# Designing a minibinder against a Labilithrix prolyl isomerase

The target is a peptidyl-prolyl cis-trans isomerase from Labilithrix, a type of enzyme that speeds rotation about the peptide bond preceding proline.

Target sequence: MSSKVLSLSLCLLAVSCSSKGDGAGSSGEPGRYASAPPMTLDAAKTYKATLLTSKGTIELTLDAKAAPVTVNSFVFLARDRYYDGLVFHRVEAGFVIQGGDPTGTGSGGPGYTIADEANGLLHDVGAVGMAKSAAPNSAGSQFYITLSPQPSLDGRYTVFGKVASGLDVAQKIAKGDAIERITITEN

Starting binder, 66 residues: DPFARRLAEAAEIFRRYGARSYEELERVLRERGMTVRSALLGALGFNIDDPDDVDELLRALREEAR

Here is the predicted structure of the unmutated complex.
Amino acid sequence: MSSKVLSLSLCLLAVSCSSKGDGAGSSGEPGRYASAPPMTLDAAKTYKATLLTSKGTIELTLDAKAAPVTVNSFVFLARDRYYDGLVFHRVEAGFVIQGGDPTGTGSGGPGYTIADEANGLLHDVGAVGMAKSAAPNSAGSQFYITLSPQPSLDGRYTVFGKVASGLDVAQKIAKGDAIERITITEN
Amino acid sequence: DPFARRLAEAAEIFRRYGARSYEELERVLRERGMTVRSALLGALGFNIDDPDDVDELLRALREEAR
Repeated sequence: MSSKVLSLSLCLLAVSCSSKGDGAGSSGEPGRYASAPPMTLDAAKTYKATLLTSKGTIELTLDAKAAPVTVNSFVFLARDRYYDGLVFHRVEAGFVIQGGDPTGTGSGGPGYTIADEANGLLHDVGAVGMAKSAAPNSAGSQFYITLSPQPSLDGRYTVFGKVASGLDVAQKIAKGDAIERITITEN
Repeated sequence: DPFARRLAEAAEIFRRYGARSYEELERVLRERGMTVRSALLGALGFNIDDPDDVDELLRALREEAR
């Protein structure tokens, strides 16, 4: 009797220990990682992200000098296919498109958070920033692209890149549209 | 009252954009490519743990600015 209960408890603990992989109907798993990736960026390089979406391609320039921790995390997640198949779960017309949550609910993340990175980058049209909770240093994997200038956000969220091409594609994104793939190019 | 605090924060957009009525606010923001909704989200932020009360806040702003 006690051995059967212990076996069930071990199964439940194993499920709890794999909480980084629990839930989600997307390719990414909420809580997939135990900690933020080590810093592997070369800040002297140019980093670009090509987002293949269900509405077309959006190309981003990533600012590894202004937001090295954030860019390192985003590049790591993209290369590990974490974003593949995730959706833009929040679309606010004239404001932002937001995605990168493996749960699709707005409450999920990769299992770690990263530091806020104060920099001089502004929320111009096509700015790329990290979503977070009200708590400091709470950004995980969720990111947004601004569809209009948003100066009231400046200094409140880490801006880490900008749209280089495909702003018209971003304007067409609707709730539930997919990030099919993110390809990173470094030069 | 959490809603009253959020409404007070949202109402700062009237001062920020120099508008004395909801209609004037809409006009000023439209000239900037914005809506009252987008300006409200900008003023409050859009943290992932924020309450889902934007529609109620918009309704209250329209009534308060009369």

The target's site combines strand residues (Arg90, Glu92, Phe95, Val96, Tyr144), a short helix (Pro151 to Leu153) and loops bearing Lys132, Ser133, Ala134, Arg156 and Tyr157. The binder meets it mainly with its third helix and the following loop.

All structures and outcomes here are a model's predictions, plausible but untested by experiment. Each mutant is made from the running best, initially the starting binder, and compared with it.

## 1. L41I and D49A

The binder's Leu41, in helix 3, rests against the target's Glu92 and Phe95. Its loop residue Asp49 touches the target's Ser133 and hydrogen-bonds to the Ala134 backbone.

The mutant ranks far lower. Ile41 keeps the same partners, but Ala49 only grazes the target's Arg90, and the binder shifts, losing hydrogen bonds to the target's Ser152 and Arg156. Removing the carboxylate may release the loop, although either mutation could be responsible.

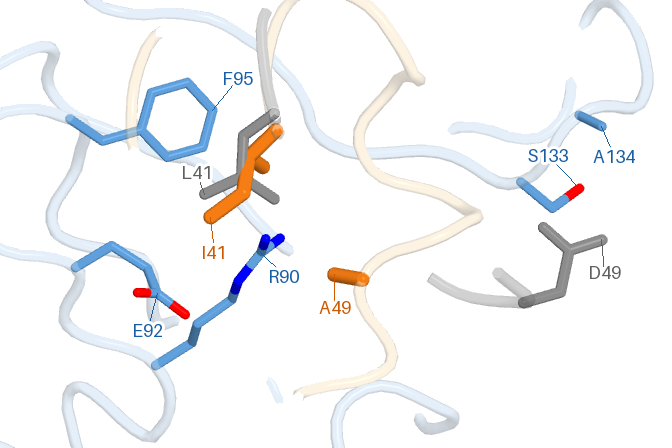
L41I and D49A, with old side chains in gray, new ones in orange, and target residues Arg90, Glu92, Phe95, Ser133 and Ala134 in blue. Here and below, any dashes link polar atoms that lie close in one sampled model; the discussion ignores those that don't recur across predictions.

## 2. S38N

Ser38, in the binder's third helix, lies against the target's Phe95.

Asparagine here is predicted to be highly damaging. The model cannot place the binder reliably, perhaps because a larger amide does not fit so close to the aromatic ring.

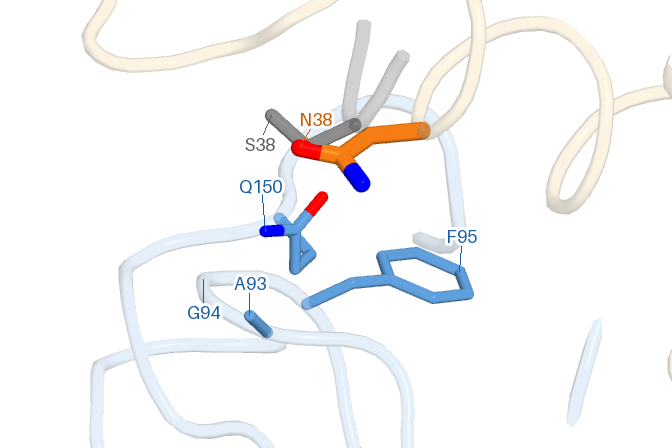
S38N beside the target's Gly94, Phe95 and Gln150.

## 3. Y17F

The binder's Tyr17, in helix 1, has no lasting contact with the target. The mutation removes its hydroxyl.

The result is a much poorer predicted binder. Phe17 reaches the target's Pro151, but the binder loses backbone hydrogen bonds to the target's Arg90 and Arg156. The hydroxyl may help organize the binder itself, though the contacts do not establish this.

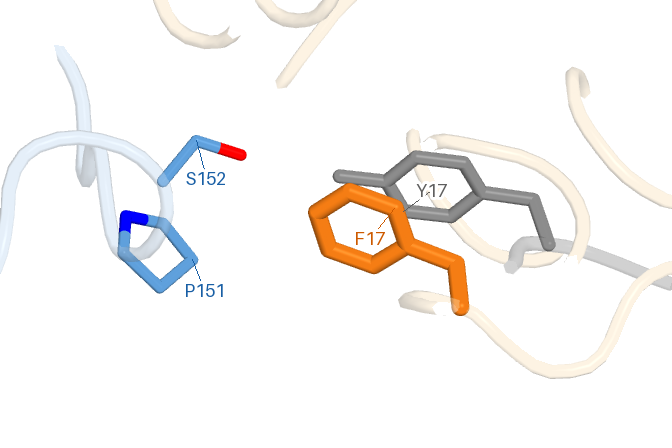
Y17F near the target's Pro151 and Ser152.

## 4. A43L and D49E

The binder's Ala43, in helix 3, makes a backbone hydrogen bond to the target's Arg156. Asp49 meets the target's Ser133 and bonds to the Ala134 backbone.

The pair is predicted to boost binding and becomes the running best. Leu43 lightly touches the target's Ser152 and Arg156, while Glu49 keeps its hydrogen bond and now lies against both Ser133 and Ala134. The longer acid may fit this loop better, and leucine may add a little nonpolar contact, but their contributions cannot be separated.

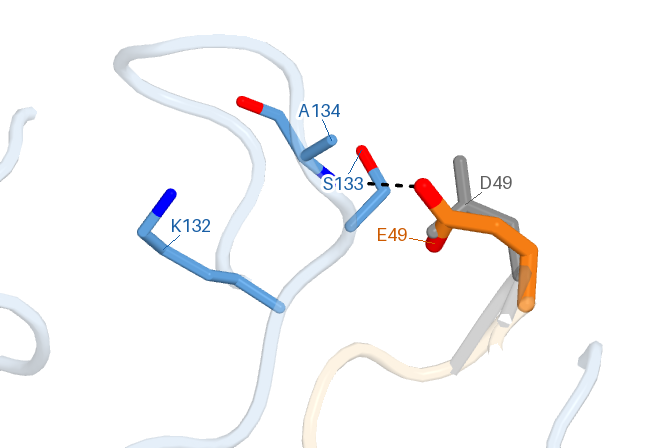
D49E with the target's Lys132, Ser133 and Ala134.

## 5. L41F

The binder's Leu41 sits against the target's Glu92 and Phe95.

Phenylalanine is predicted to diminish binding sharply, and no dependable complex emerges. Although both side chains are hydrophobic, a rigid ring is probably too bulky for the space leucine fills.

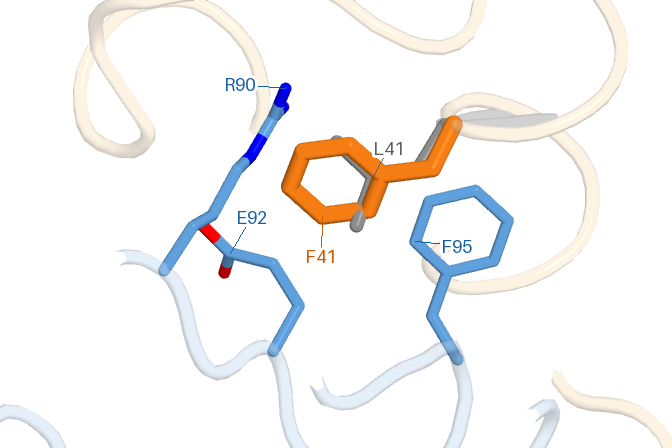
L41F beside the target's Arg90, Glu92 and Phe95.

## 6. R16K and R32Y

The binder's Arg16, in helix 1, contacts the target's Ser152, and Arg32, in helix 2, brushes the target's Pro149.

This mutant ranks lower. Lys16 hydrogen-bonds to Ser152, while Tyr32 has no consistent partner on the target. These small changes at the rim do not clearly explain the decline.

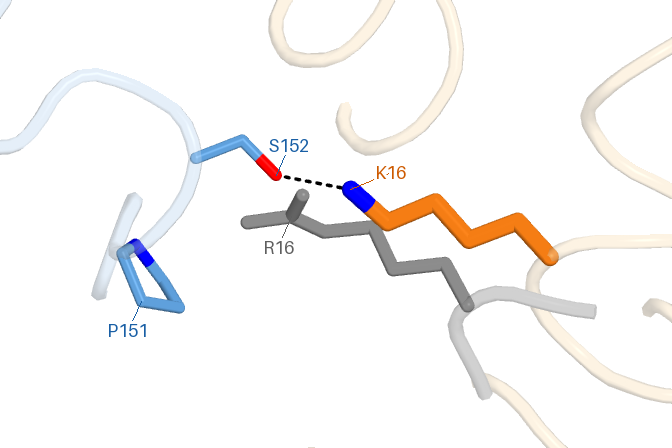
R16K near the target's Pro151 and Ser152.

## 7. G42A and F46M

The binder's Gly42, in helix 3, hydrogen-bonds through its backbone to the target's Arg156. Phe46, in the loop, nestles among the target's Arg90, Phe95, Val96, Tyr144, Leu153 and Tyr157.

Together the mutations are predicted to be very damaging. Ala42 keeps the hydrogen bond and Met46 occupies the pocket, also reaching the target's Gln98 and Ala131, but the binder's Asn47 leaves the target's Ser133 and Ala134. Either change might displace the loop, and this mutant alone cannot tell us which.

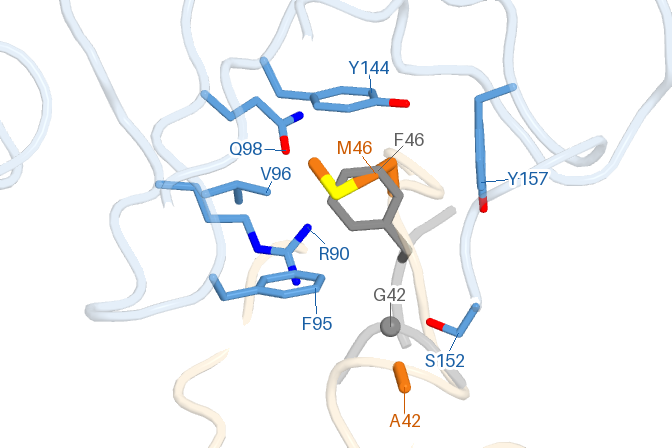
G42A and F46M with the target's Arg90, Phe95, Val96, Tyr144, Ser152 and Tyr157.

## 8. G45Q

Gly45 lies in the binder's loop just after helix 3 and has no persistent target contact.

With glutamine, the design ranks much lower. Gln45 merely skims the target's Arg156, and the binder's Ile48 loses touch with the target's Gln142. Glycine permits backbone angles that other residues resist, and this turn may need them.

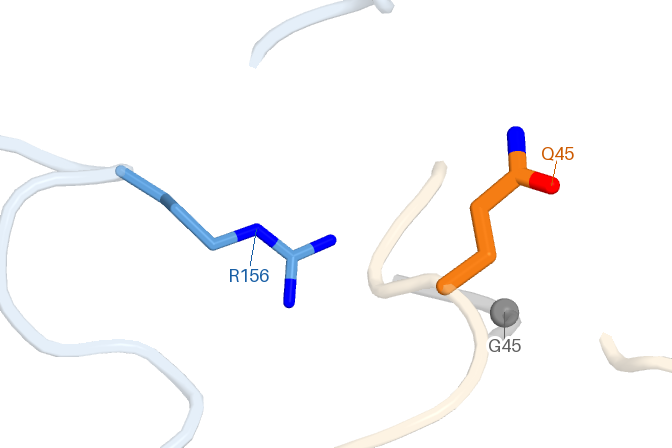
G45Q beside the target's Arg156.

## 9. G45N and E49M

The binder's Gly45 has no regular partner, whereas Glu49 lies along the target's Ser133 and Ala134 and bonds to the latter's backbone.

The combination is a far poorer predicted binder. Asn45 gains a hydrogen bond to the target's Tyr157, but Met49 disengages and the binder moves, taking Phe46 away from the target's Arg90, Phe95 and Tyr144. One new bond apparently cannot offset a disturbed pocket, and both mutations may contribute.

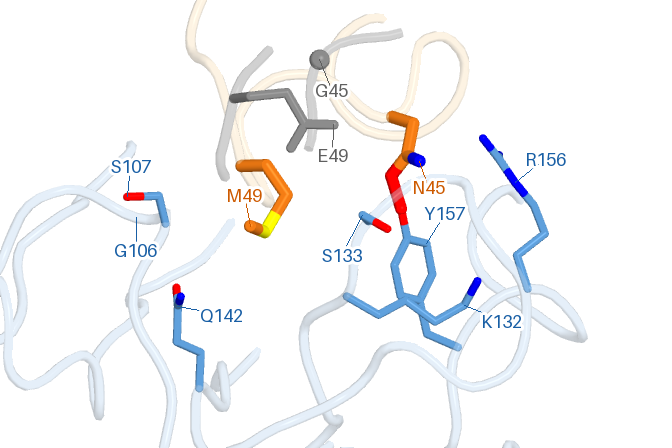
G45N and E49M, with the old binder superimposed on the new pose, near the target's Lys132, Ser133, Arg156 and Tyr157.

## 10. F46M

The binder's Phe46 fills the pocket formed by the target's Arg90, Phe95, Val96, Tyr144, Leu153 and Tyr157.

On its own, methionine is predicted to be advantageous, and this mutant becomes the running best. Met46 keeps these neighbors except Arg90 and adds a backbone hydrogen bond to Tyr157. A flexible hydrophobic chain may settle into the pocket more easily than a ring.

Mutant 7 differs from this one only by G42A, so the alanine accounts for its decline. Even a methyl group seems too much at binder position 42.

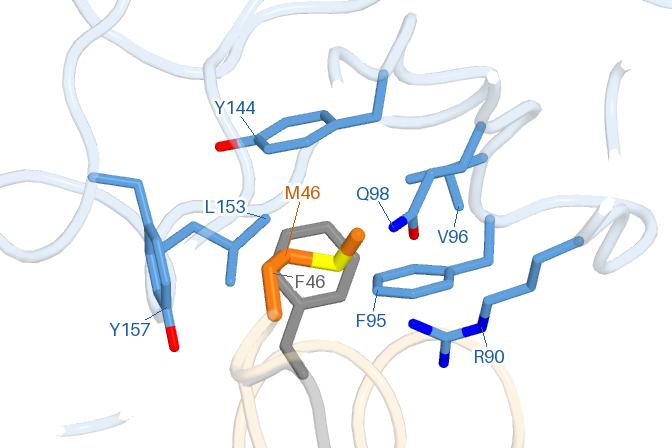
F46M among the target's Arg90, Phe95, Val96, Tyr144, Leu153 and Tyr157.

## 11. R32S and L43K

The binder's Arg32 grazes the target's Pro149, and in the running best Leu43 makes a backbone hydrogen bond to the target's Arg156.

Predicted binding diminishes greatly. Ser32 and Lys43 preserve both interactions, so the contacts offer no explanation. Lysine may be repelled by the positive Arg156, but R32S could also matter.

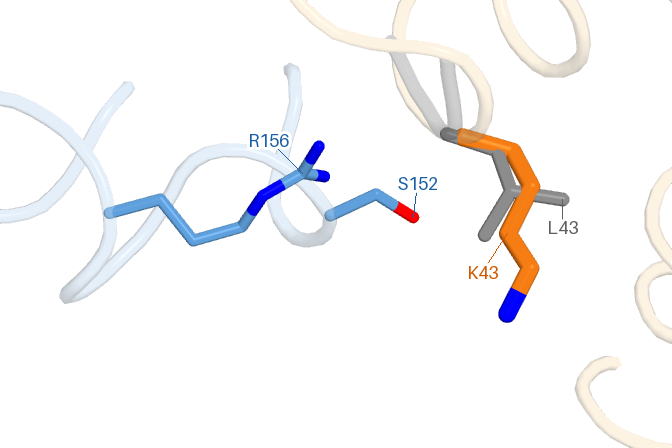
L43K near the target's Ser152 and Arg156.

## 12. E49Y

The binder's Glu49 holds the target's loop at Ser133 and Ala134.

Tyrosine ranks far lower. It finds no stable contact, and although the binder's Asp52 moves away from the like-charged Glu92 of the target, that does not compensate. Alanine, methionine and tyrosine at position 49 all lose the bond to the target's Ala134, suggesting that a carboxylate is valuable for accepting a backbone hydrogen bond.

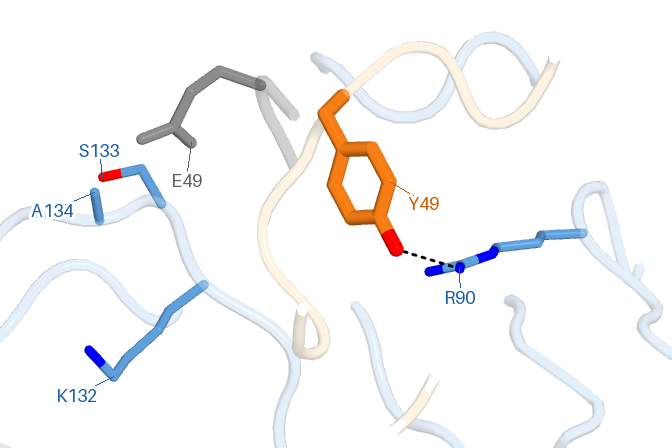
E49Y with the target's Arg90, Lys132, Ser133 and Ala134.

## 13. R32Y and R37Y

The binder's Arg32 just reaches the target's Pro149, while Arg37, in helix 3, forms a salt bridge with the target's Glu92.

The pair is predicted to be severely damaging, and the binder's placement becomes uncertain. Tyr32 still allowed a defined complex in mutant 6, so the likelier cause is the loss of the positive charge opposite Glu92.

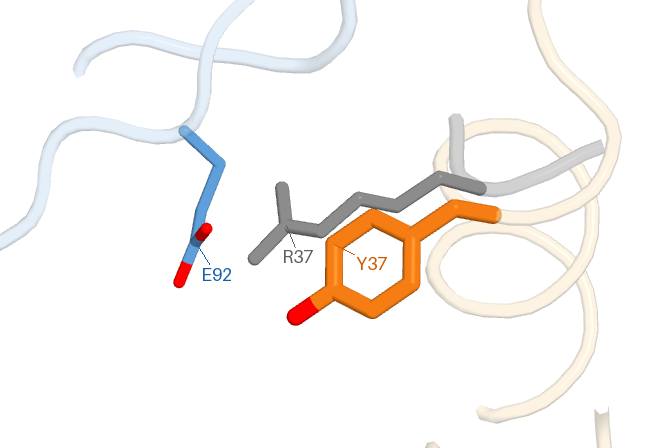
R37Y opposite the target's Glu92.

## 14. R37H and M46W

The binder's Arg37 pairs with the target's Glu92, and Met46 occupies the hydrophobic pocket, bonding through its backbone to the target's Tyr157.

This is a much poorer predicted binder, with no trustworthy pose. Histidine is shorter than arginine and mostly neutral, and tryptophan may overfill a pocket that admits phenylalanine or methionine. Either could be enough.

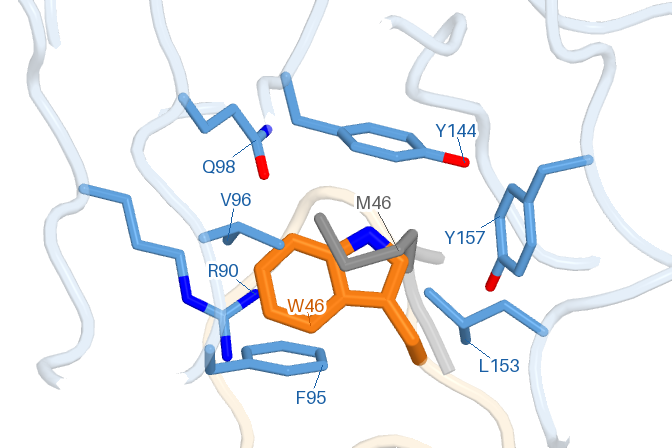
M46W among the target's Arg90, Phe95, Val96, Tyr144, Leu153 and Tyr157.

## 15. A39H

Ala39, in the binder's third helix, makes glancing contact with the target's Gln150.

Histidine is predicted to diminish binding considerably. It brushes the target's Ser152, while the neighboring Ser38 loses both its contact with the target's Phe95 and its backbone hydrogen bond to Gln150. The ring probably pushes this part of the helix away.

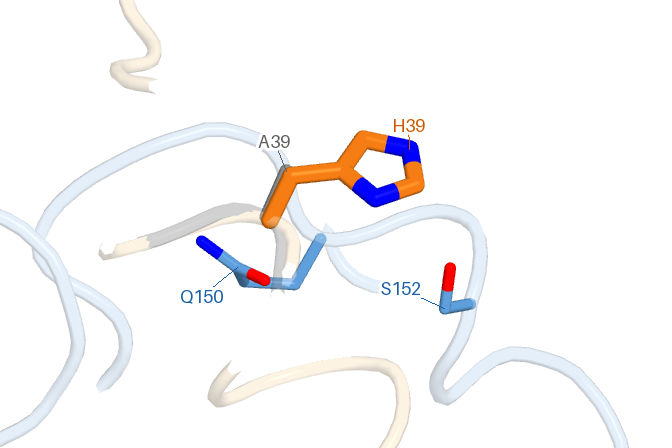
A39H near the target's Gln150 and Ser152.

## 16. M34E and A39M

The binder's Met34, in the loop before helix 3, lies against the target's Pro149 and Pro151. Ala39 sits at the edge of the target's Gln150.

The mutant ranks well below the running best. Neither new side chain holds a contact, and the binder's Ser38 again loses the target's Phe95 and Gln150, despite gains around binder positions 45 and 46. Glutamate is a poor match for nonpolar proline rings, and methionine may crowd position 39 as histidine seems to.

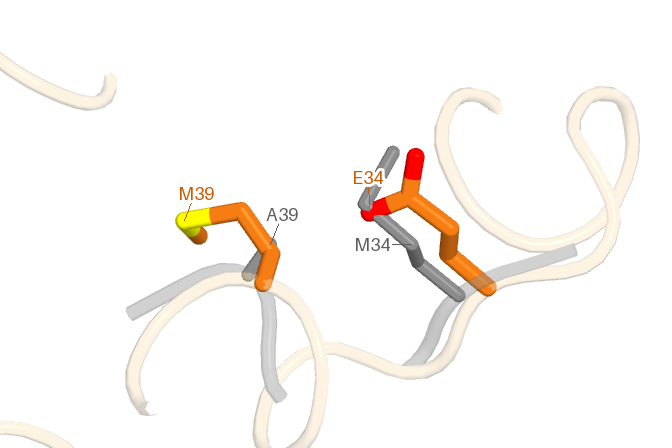
M34E and A39M, with the old binder superimposed on the new pose and no target residue near enough to draw.

## 17. G42V and L43I

The binder's Gly42 and Leu43 both make backbone hydrogen bonds to the target's Arg156.

These mutations are predicted to be strongly damaging, and the model settles on no convincing arrangement. Valine exceeds the alanine that already seemed too large at position 42. Both new residues also branch next to the backbone, which tends to destabilize helices.

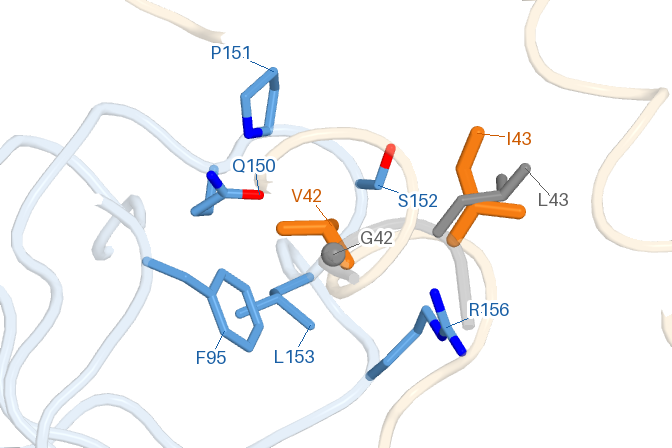
G42V and L43I, superimposed on the earlier design's pose, with the target's Phe95, Gln150, Ser152, Leu153 and Arg156.

## 18. A39S and L41W

The binder's Ala39 lightly meets the target's Gln150, and Leu41 leans on the target's Glu92 and Phe95.

The design ranks far lower and has no reliable pose. Since phenylalanine alone had that effect at position 41, the larger tryptophan is the main suspect. The effect of serine remains unknown.

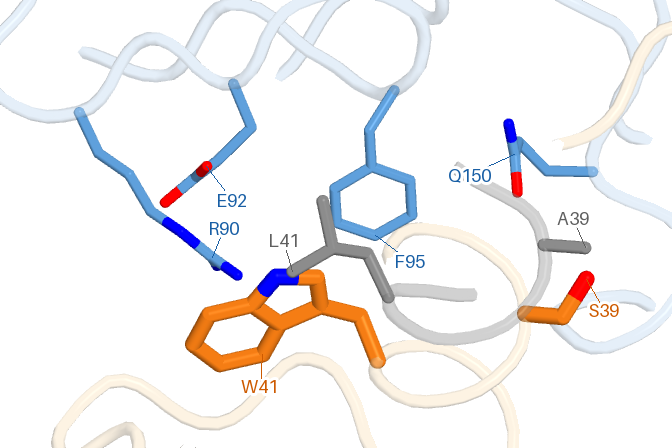
A39S and L41W with the target's Arg90, Glu92, Phe95 and Gln150.

## The final design

Mutant 10 is the best overall. It carries A43L, F46M and D49E and is a far better predicted binder than the start, with a confidently modelled interface.

Final sequence: DPFARRLAEAAEIFRRYGARSYEELERVLRERGMTVRSALLGLLGMNIEDPDDVDELLRALREEAR

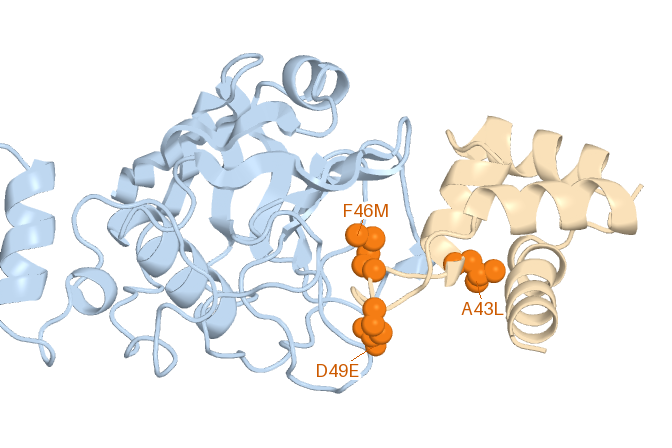
The final complex, with the target in pale blue, the binder in pale orange and side chains that differ from the start as orange spheres.

## What this target wants

The predictions favor a flexible hydrophobic side chain at binder position 46, with methionine preferred to phenylalanine in the pocket of the target's Phe95, Val96, Tyr144, Leu153 and Tyr157. The binder's Asn47, Ile48 and an acid at 49 then follow the target's loop from Lys132 to Ala134. Glutamate at 49 is favored in combination with Leu43.

Along helix 3, the predictions favor Arg37 opposite the target's Glu92, Leu41 against its Phe95, and small residues at binder positions 38 and 39. Glycine is preferred at 42, where the backbone bonds to the target's Arg156, and at 45 in the turn. At the rim, they support keeping the binder's Tyr17 and, more tentatively, Arg16 by the target's Ser152 and Met34 against its prolines.

They disfavor aromatic rings at binder position 41, added bulk at 38, 39, 42 or 45, and removal of the charge at 37 or 49. A new contact at this site seldom appears to be worth disturbing the close fit of the helix and loop.